# Mutations in a nanobody modelled against a Dysgonomonas lipocalin-like protein

The starting design was a nanobody (VHH) that sat against the strands and adjoining loops of a lipocalin-like domain-containing protein from Dysgonomonas. All structures and outcomes were computed, and none was confirmed by experiment.

Target sequence: MKHLSCVLLVVLVISCSSDNENEPEYIDNSLLWGSWYRKDTSVDSTVYIFKTDLCTSEYWETWPTTSKVDSYSWTYKLTKDNIILNDKHERPYKLAGNKLSVFENKSTWIEYTKVE

Starting design: QVQLQESGGGLVQAGGSLRLSCAASGTTVSRNINGWYRQAPGKEREFVATIRIGGSTYYADSVKGRFTISRDNAKNTVYLQMNSLKPEDTAVYYCAVVIMTGFRTRYWGQGTQVTVSS

The two are predicted to dock like this:
Amino acid sequence: MKHLSCVLLVVLVISCSSDNENEPEYIDNSLLWGSWYRKDTSVDSTVYIFKTDLCTSEYWETWPTTSKVDSYSWTYKLTKDNIILNDKHERPYKLAGNKLSVFENKSTWIEYTKVE
Amino acid sequence: QVQLQESGGGLVQAGGSLRLSCAASGTTVSRNINGWYRQAPGKEREFVATIRIGGSTYYADSVKGRFTISRDNAKNTVYLQMNSLKPEDTAVYYCAVVIMTGFRTRYWGQGTQVTVSS
């Protein structure tokens, strides 16, 4: 099971993660905190919610009424150039003002706007 | 890895019918949100139809009553039945899937051409 968000495993992982010689230099992630929105198509949208160590992706539809249809959560860390999800999946990112761009599907930059 | 493969496009006269298929591998269509989109030359990709995990469907106004999205779980395939075709339906048709478990993303097929002659 690869759910590093488990509270007990997080404590144990802190002890283990100190051994990795190839570990990236992680940086403060507080500029990401909050919710980031994108209208994906005319009928759906995506919200990313970043907390101190957890990123949640939410999928929303506008029909029959606007509602959250599904969600998934990842642990995350931040480097200068990447968001690292579940200590494994790198996503290049750019932050500028109220815009977050993430390189998704190994092919495309997708832009999200901070929700106030 | 997730792959989506459309088929069933072609040339058809106005008033005719086509059935598009989207065969999926690397994911199970019954656990995903599936959709059809289309792109005419010089235009942006537009929404056509979607089907939820639970089977609820939604259609663009321009195709409602003429097109039906469906899913065959045993064949891991999503369909678009297109009836009463009009020249305005001419486009490349793309299937799409939204996967919420594991690595979250939207995947697209490579597209299939539908050409409706008058």

Numbering is sequential along each chain and follows no antibody scheme. The binder's CDR2 gathered around target Glu61 and Trp63, while framework Tyr37 and Phe47 rested on target Thr41 and Val43. CDR1 touched target Tyr59, and CDR3 lay across the strands, reaching target Asp44, Trp74 and Arg91. Each variant was made from the running best, initially this design.

(1) Binder Ser56, which touched target Trp63, was mutated to Leu, and Arg106, which formed a salt bridge with target Asp44, to Asn. With both in place, predicted binding fell. The binder shifted, Leu56 only grazed target Glu61, Asn106 found no steady partner, and the framework contacts with target Thr41 and Val43 were lost. Either mutation could have been responsible.

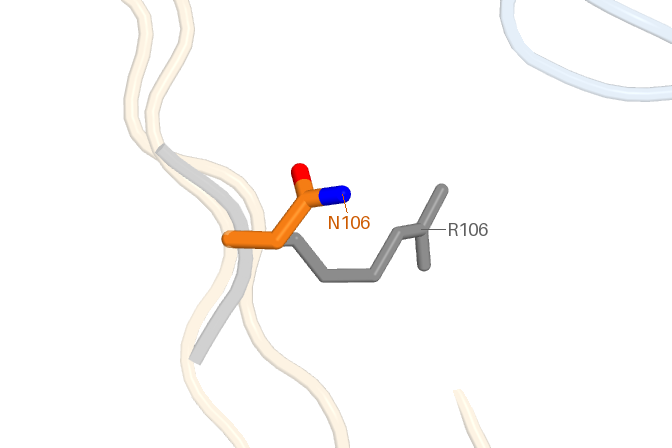
Arg106 to Asn, with the old binder laid onto the new pose, the old side chain gray and the new one orange; target residues, blue in other close-ups, are too distant to appear. In every panel, a dashed line is a polar contact in that particular model; only those that persist from model to model count as bonds in the text.

(2) The binder mutations were Arg52 to Val and Thr105 to Leu. Arg52 had paired with target Glu61 and hydrogen-bonded to the backbone of Trp63; Thr105 had hydrogen-bonded to target Asn105. Predicted binding was far weaker than that of the running best. The binder could not be placed reliably, perhaps because neither aliphatic side chain can make those polar bonds.

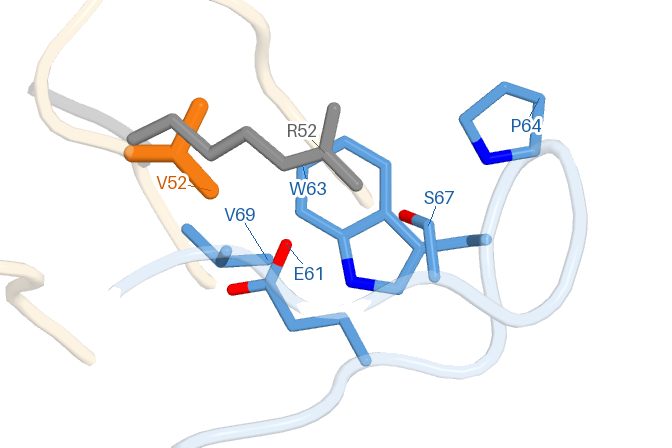
Arg52 to Val, laid onto the earlier pose, near target Glu61, Trp63 and Val69.

(3) Binder Thr101, which brushed target Tyr72, was mutated to Glu. The variant was expected to bind on par with the running best and was not kept. Glu101 likewise only brushed Tyr72, suggesting that its charge had no partner in this pose.

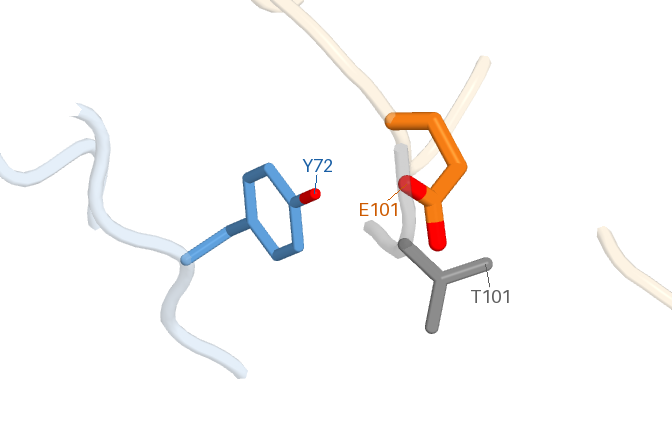
Thr101 to Glu beside target Tyr72.

(4) Arg52 to Lys and Ser56 to Leu altered the binder where it met target Glu61 and Trp63. With these mutations, the modelled complex was less stable. No dependable pose emerged. Lysine keeps the charge but lacks arginine's flat, hydrogen-bonding guanidinium group, which may have mattered, although Leu56 could also have contributed.

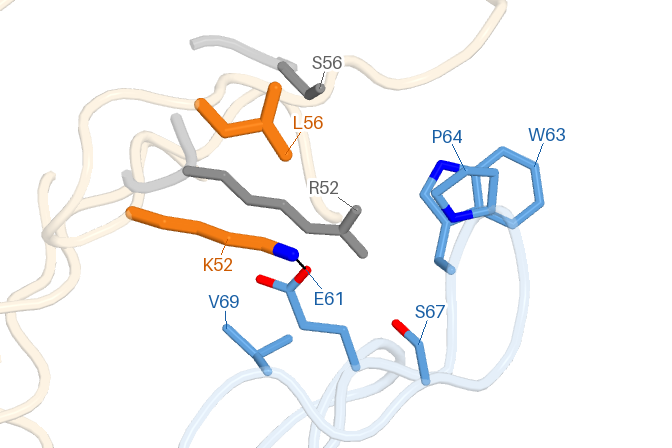
Arg52 to Lys and Ser56 to Leu near target Glu61, Trp63 and Pro64.

(5) Binder Tyr58, which lay against target Val43 and Trp63, was mutated to Trp. Given this mutation, computed binding dropped. Trp58 touched target Glu61, Trp63 and Pro64, while binder Thr50 and Arg52 lost their hold on Trp63. The larger ring probably disturbed the fit of CDR2 around that loop.

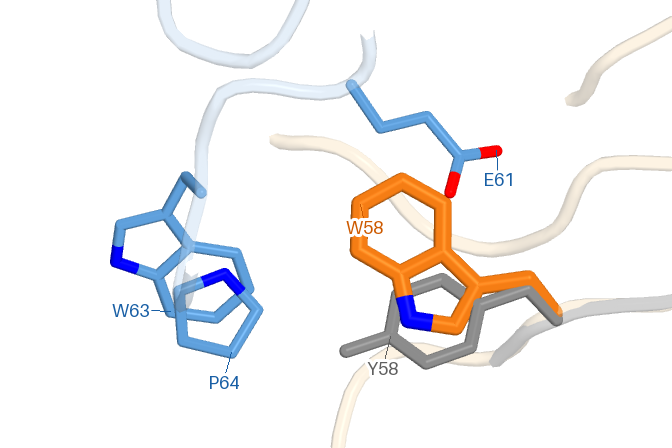
Tyr58 to Trp near target Glu61, Trp63 and Pro64, with the old binder laid onto the new pose.

(6) Binder Arg52, the partner of target Glu61 and Trp63, was mutated to Asn, and Ser56, also against Trp63, to Trp. Predicted affinity went down sharply. The binder's placement was uncertain. A lost salt bridge and added bulk beside target Trp63 were both plausible causes.

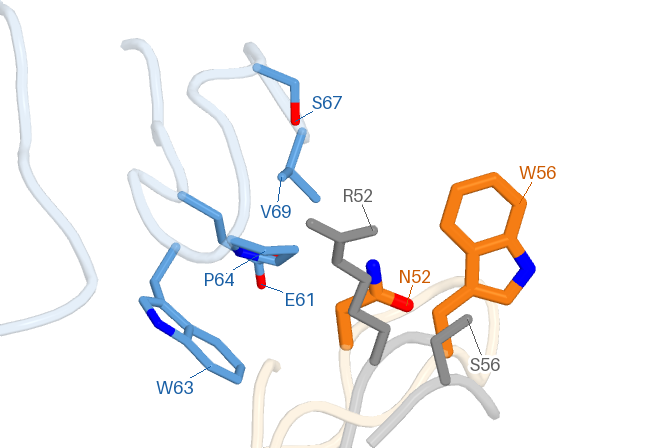
Arg52 to Asn and Ser56 to Trp near target Glu61, Trp63 and Pro64.

(7) Binder Phe103, which rested on target Trp74 and Arg91, was mutated to Leu. With leucine in place, predicted binding stayed about level, and the mutation was not kept. Leu103 settled among target Tyr48, Leu85, Arg91 and Val102, suggesting that this largely hydrophobic patch did not require an aromatic ring.

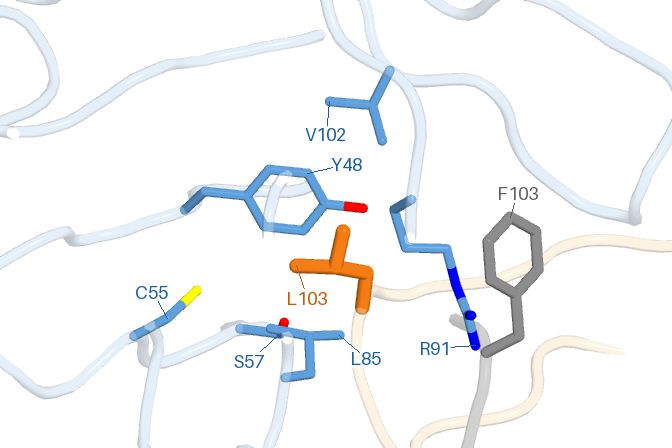
Phe103 to Leu near target Tyr48, Leu85, Arg91 and Val102, with the old binder laid onto the new pose.

(8) Arg104 to Asp and Arg106 to Gly replaced binder residues that had contacted target Thr46 and Asp44, respectively. Binding was computed to be much weaker than that of the running best. No reliable pose was found. Removing positive charge and adding a carboxylate probably suited this acidic surface poorly.

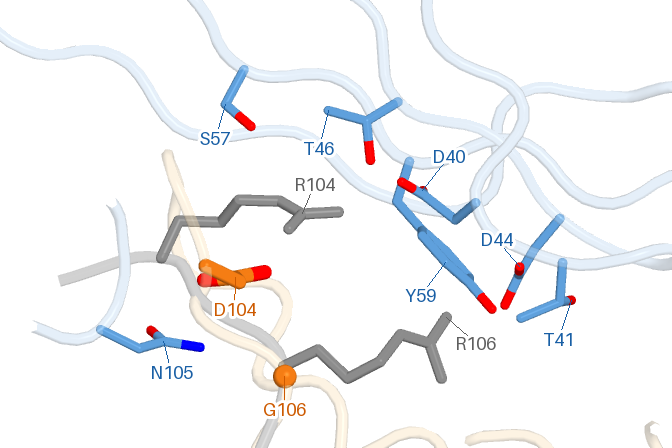
Arg104 to Asp and Arg106 to Gly, laid onto the earlier pose, near target Asp40, Asp44 and Thr46.

(9) Binder Arg106, with its salt bridge to target Asp44 and backbone hydrogen bond to target Asn105, was mutated to Gly alone. The variant was predicted to bind far more weakly than the running best. Its pose was unresolved. This mutation thus sufficed for a large loss, probably by removing the salt bridge and perhaps by loosening the loop.

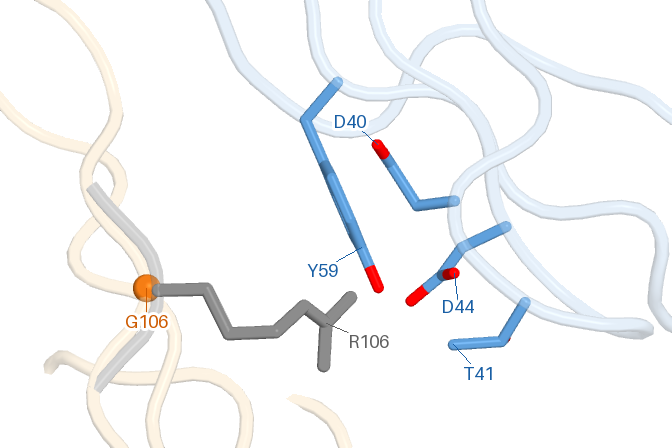
Arg106 to Gly, laid onto the earlier pose, near target Asp40, Thr41 and Asp44.

(10) Phe103 to Arg changed the binder residue lying against target Trp74 and Arg91. With arginine there, the modelled complex was much less stable. The binder had no well-defined position. Since leucine had been tolerated, the likely cause was a charge at a site that favored hydrophobic side chains.

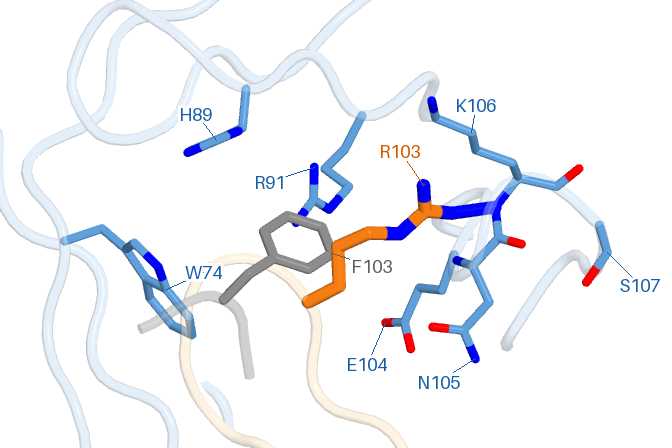
Phe103 to Arg near target Trp74, His89 and Arg91.

(11) Binder Arg52, which held target Glu61 and Trp63, was mutated to Phe, and Arg104, which touched target Thr46, to Leu. Given both, predicted binding stayed about level, and neither was kept. Phe52 lay against target Tyr59, Glu61, Lys68 and Asp70, and Leu104 against target Thr46 and Tyr59. New packing may have offset the lost salt bridge and Trp63 contacts.

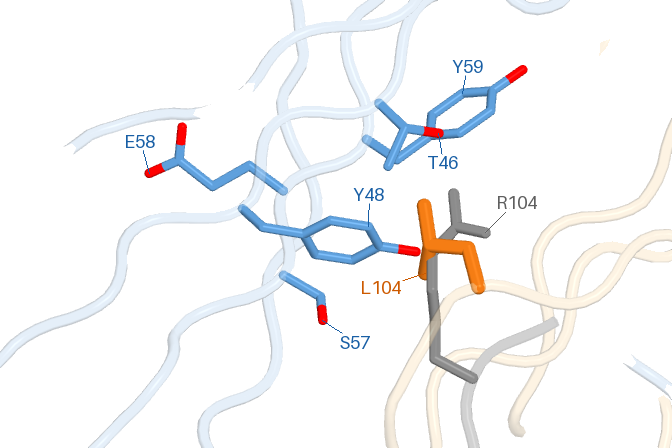
Arg104 to Leu near target Thr46, Tyr48 and Tyr59.

(12) Binder Ile33, which touched target Tyr59, was mutated to Val, and Ile53, which had no lasting contact, to Pro. Predicted affinity went up, and the variant became the running best. Val33 still touched Tyr59 and Pro53 gained no steady partner, so the contacts did not explain the improvement. Proline may have stiffened CDR2, but neither mutation was tried alone.

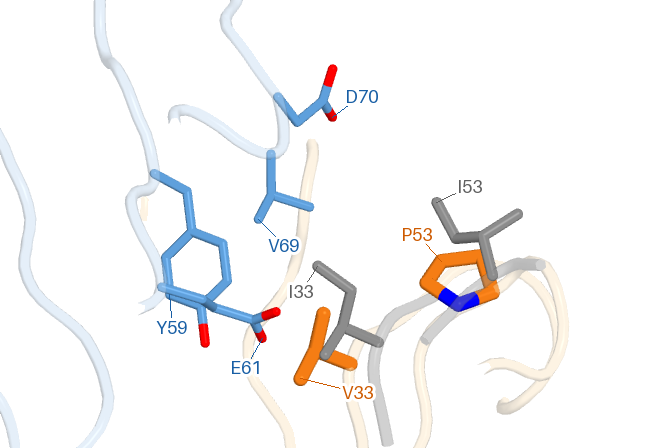
Ile33 to Val and Ile53 to Pro near target Tyr59, Glu61, Val69 and Asp70.

(13) Binder Tyr58, still against target Val43 and Trp63, was mutated to Ile. With isoleucine in place, computed binding fell. Like tryptophan earlier, Ile58 left target Val43 for Glu61 and Pro64, and binder Thr50 and Arg52 lost target Trp63. Both larger and smaller replacements therefore seemed to upset an arrangement that tyrosine supported.

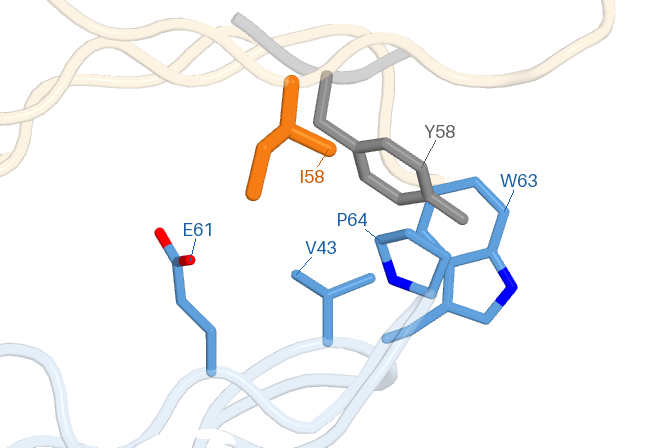
Tyr58 to Ile near target Val43, Glu61, Trp63 and Pro64.

(14) Binder Ser56, beside target Trp63, was mutated to Lys. Predicted binding was weaker than that of the running best. Lys56 still touched Trp63, and the contacts offered no explanation. The position may simply have favored a small side chain.

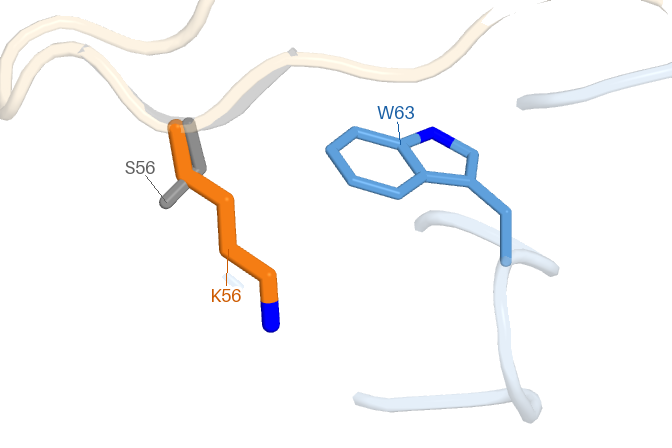
Ser56 to Lys beside target Trp63.

(15) Binder Arg104, which touched target Thr46 and hydrogen-bonded through its backbone to target Tyr48, was mutated to Tyr. The variant was expected to bind more strongly than the running best and replaced it. Tyr104 lay along target Ser57, Glu58 and Tyr59 and hydrogen-bonded to target Asp70 and the backbone of Ser71. A flat ring tipped with a hydroxyl probably suited these strands by combining packing with polar bonds.

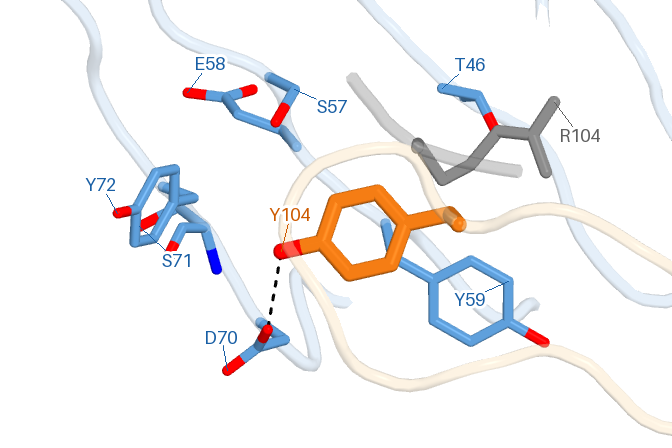
Arg104 to Tyr near target Ser57, Glu58, Tyr59, Asp70 and Ser71.

(16) Asn34 to Met and Thr101 to Glu changed binder residues that lacked steady target partners. With both, the modelled complex was more stable, and the variant became the running best. Met34 made no lasting contact, but Glu101 formed a salt bridge with target Arg91 and a backbone hydrogen bond to target His89. Binder Met100 moved onto target Tyr72 and Trp74. Because Glu101 had made little difference in variant 3, Met34 or the mutations kept since then may have helped position the loop.

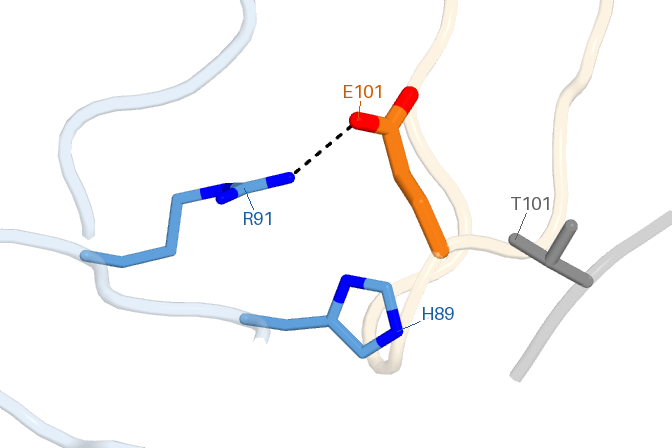
Thr101 to Glu near target His89 and Arg91, with the old binder laid onto the new pose.

(17) Binder Gly102, whose backbone hydrogen-bonded to target Ser57 and Trp74, was mutated to Pro, and Tyr104, seated against target Tyr59 and Asp70, to Arg. Given these mutations, predicted binding dropped steeply. Pro102 touched target Tyr72, Trp74 and Leu85 without those bonds, and Arg104 only skimmed the target. Proline's missing amide hydrogen and the loss of the tyrosine ring may both have contributed.

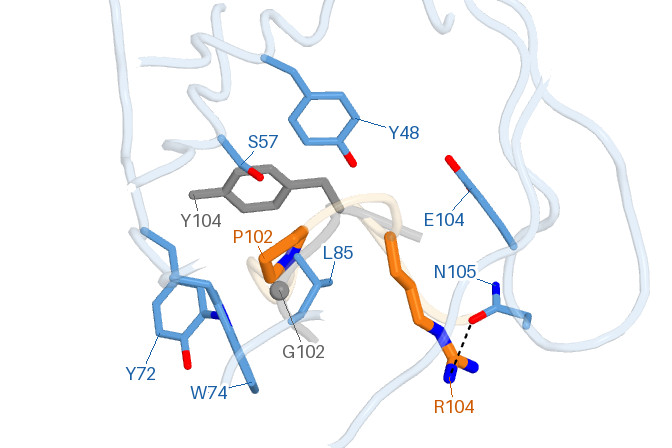
Gly102 to Pro and Tyr104 to Arg near target Tyr48, Ser57, Tyr72 and Trp74.

(18) Binder Gly102, bonded to target Ser57 and Trp74, was mutated to Ser, and Arg106, paired with target Asp44, to Leu. Predicted affinity went down greatly. No pose could be assigned with confidence. Loss of the salt bridge fitted the earlier results at position 106, although the effect of Ser102 could not be separated.

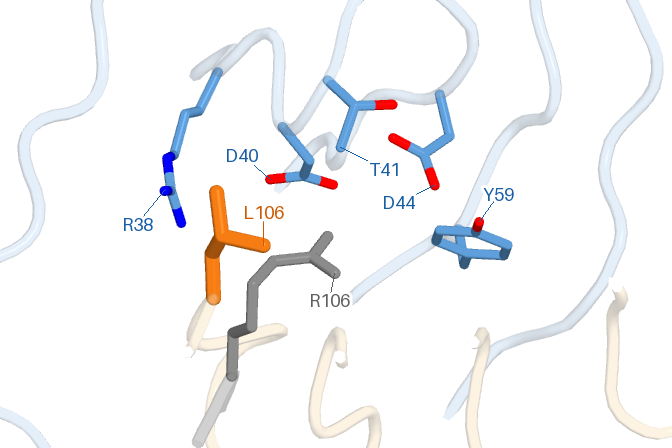
Arg106 to Leu near target Asp40, Thr41 and Asp44.

(19) Binder Glu101, which engaged target His89 and Arg91, was mutated to Ser, and Tyr107, which rested on target Asn105, to Thr. With both in place, computed binding fell. Ser101 had no steady partner, Thr107 hardly reached Asn105, and binder Met100 returned to target Tyr59. This reversal suggested that Glu101 had helped hold CDR3 in position, though the smaller residue at 107 may also have mattered.

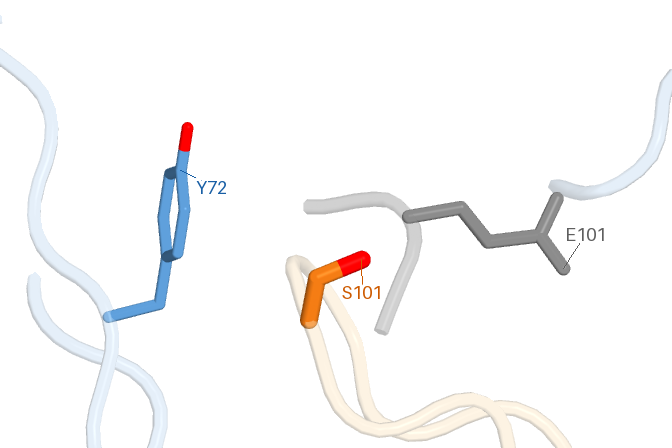
Glu101 to Ser near target Tyr72, with the old binder laid onto the new pose.

The best design overall was variant 16, carrying Ile33 to Val, Asn34 to Met, Ile53 to Pro, Thr101 to Glu and Arg104 to Tyr. Its predicted binding was far stronger than that of the starting design, and its interface was modelled with confidence.

Final design: QVQLQESGGGLVQAGGSLRLSCAASGTTVSRNVMGWYRQAPGKEREFVATIRPGGSTYYADSVKGRFTISRDNAKNTVYLQMNSLKPEDTAVYYCAVVIMEGFYTRYWGQGTQVTVSS

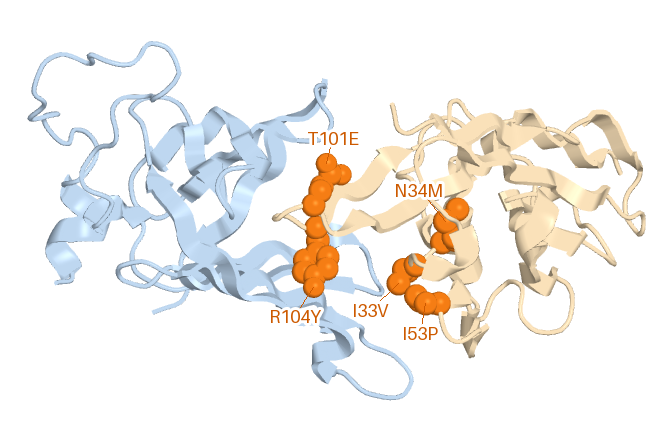
The final complex, with the target pale blue, the binder pale orange and side chains that differ from the start shown as orange spheres.

Against this target, the predictions favored a CDR3 that combined packing with charge pairing. Binder Glu101 paired with target Arg91 once the other mutations were present, and Arg106 with target Asp44. Between them, the preferred residues were glycine at 102 with its backbone hydrogen bonds, a hydrophobic side chain at 103 against target Tyr48, Ile83 and Leu85, and tyrosine at 104 reaching target Asp70. In CDR2, they favored Arg52, a small Ser56 and Tyr58 around target Trp63, although Phe52 was tolerated alongside Leu104. Aromatic framework residues at 37 and 47 covered target Thr41 and Val43 but were never varied.

The predictions argued against positive charge at binder position 103 and against exchanging Tyr58 for Trp or Ile. Every variant that enlarged Ser56 or replaced Arg106 was also predicted to bind more weakly, as were those replacing Gly102, though that position was changed only in combination.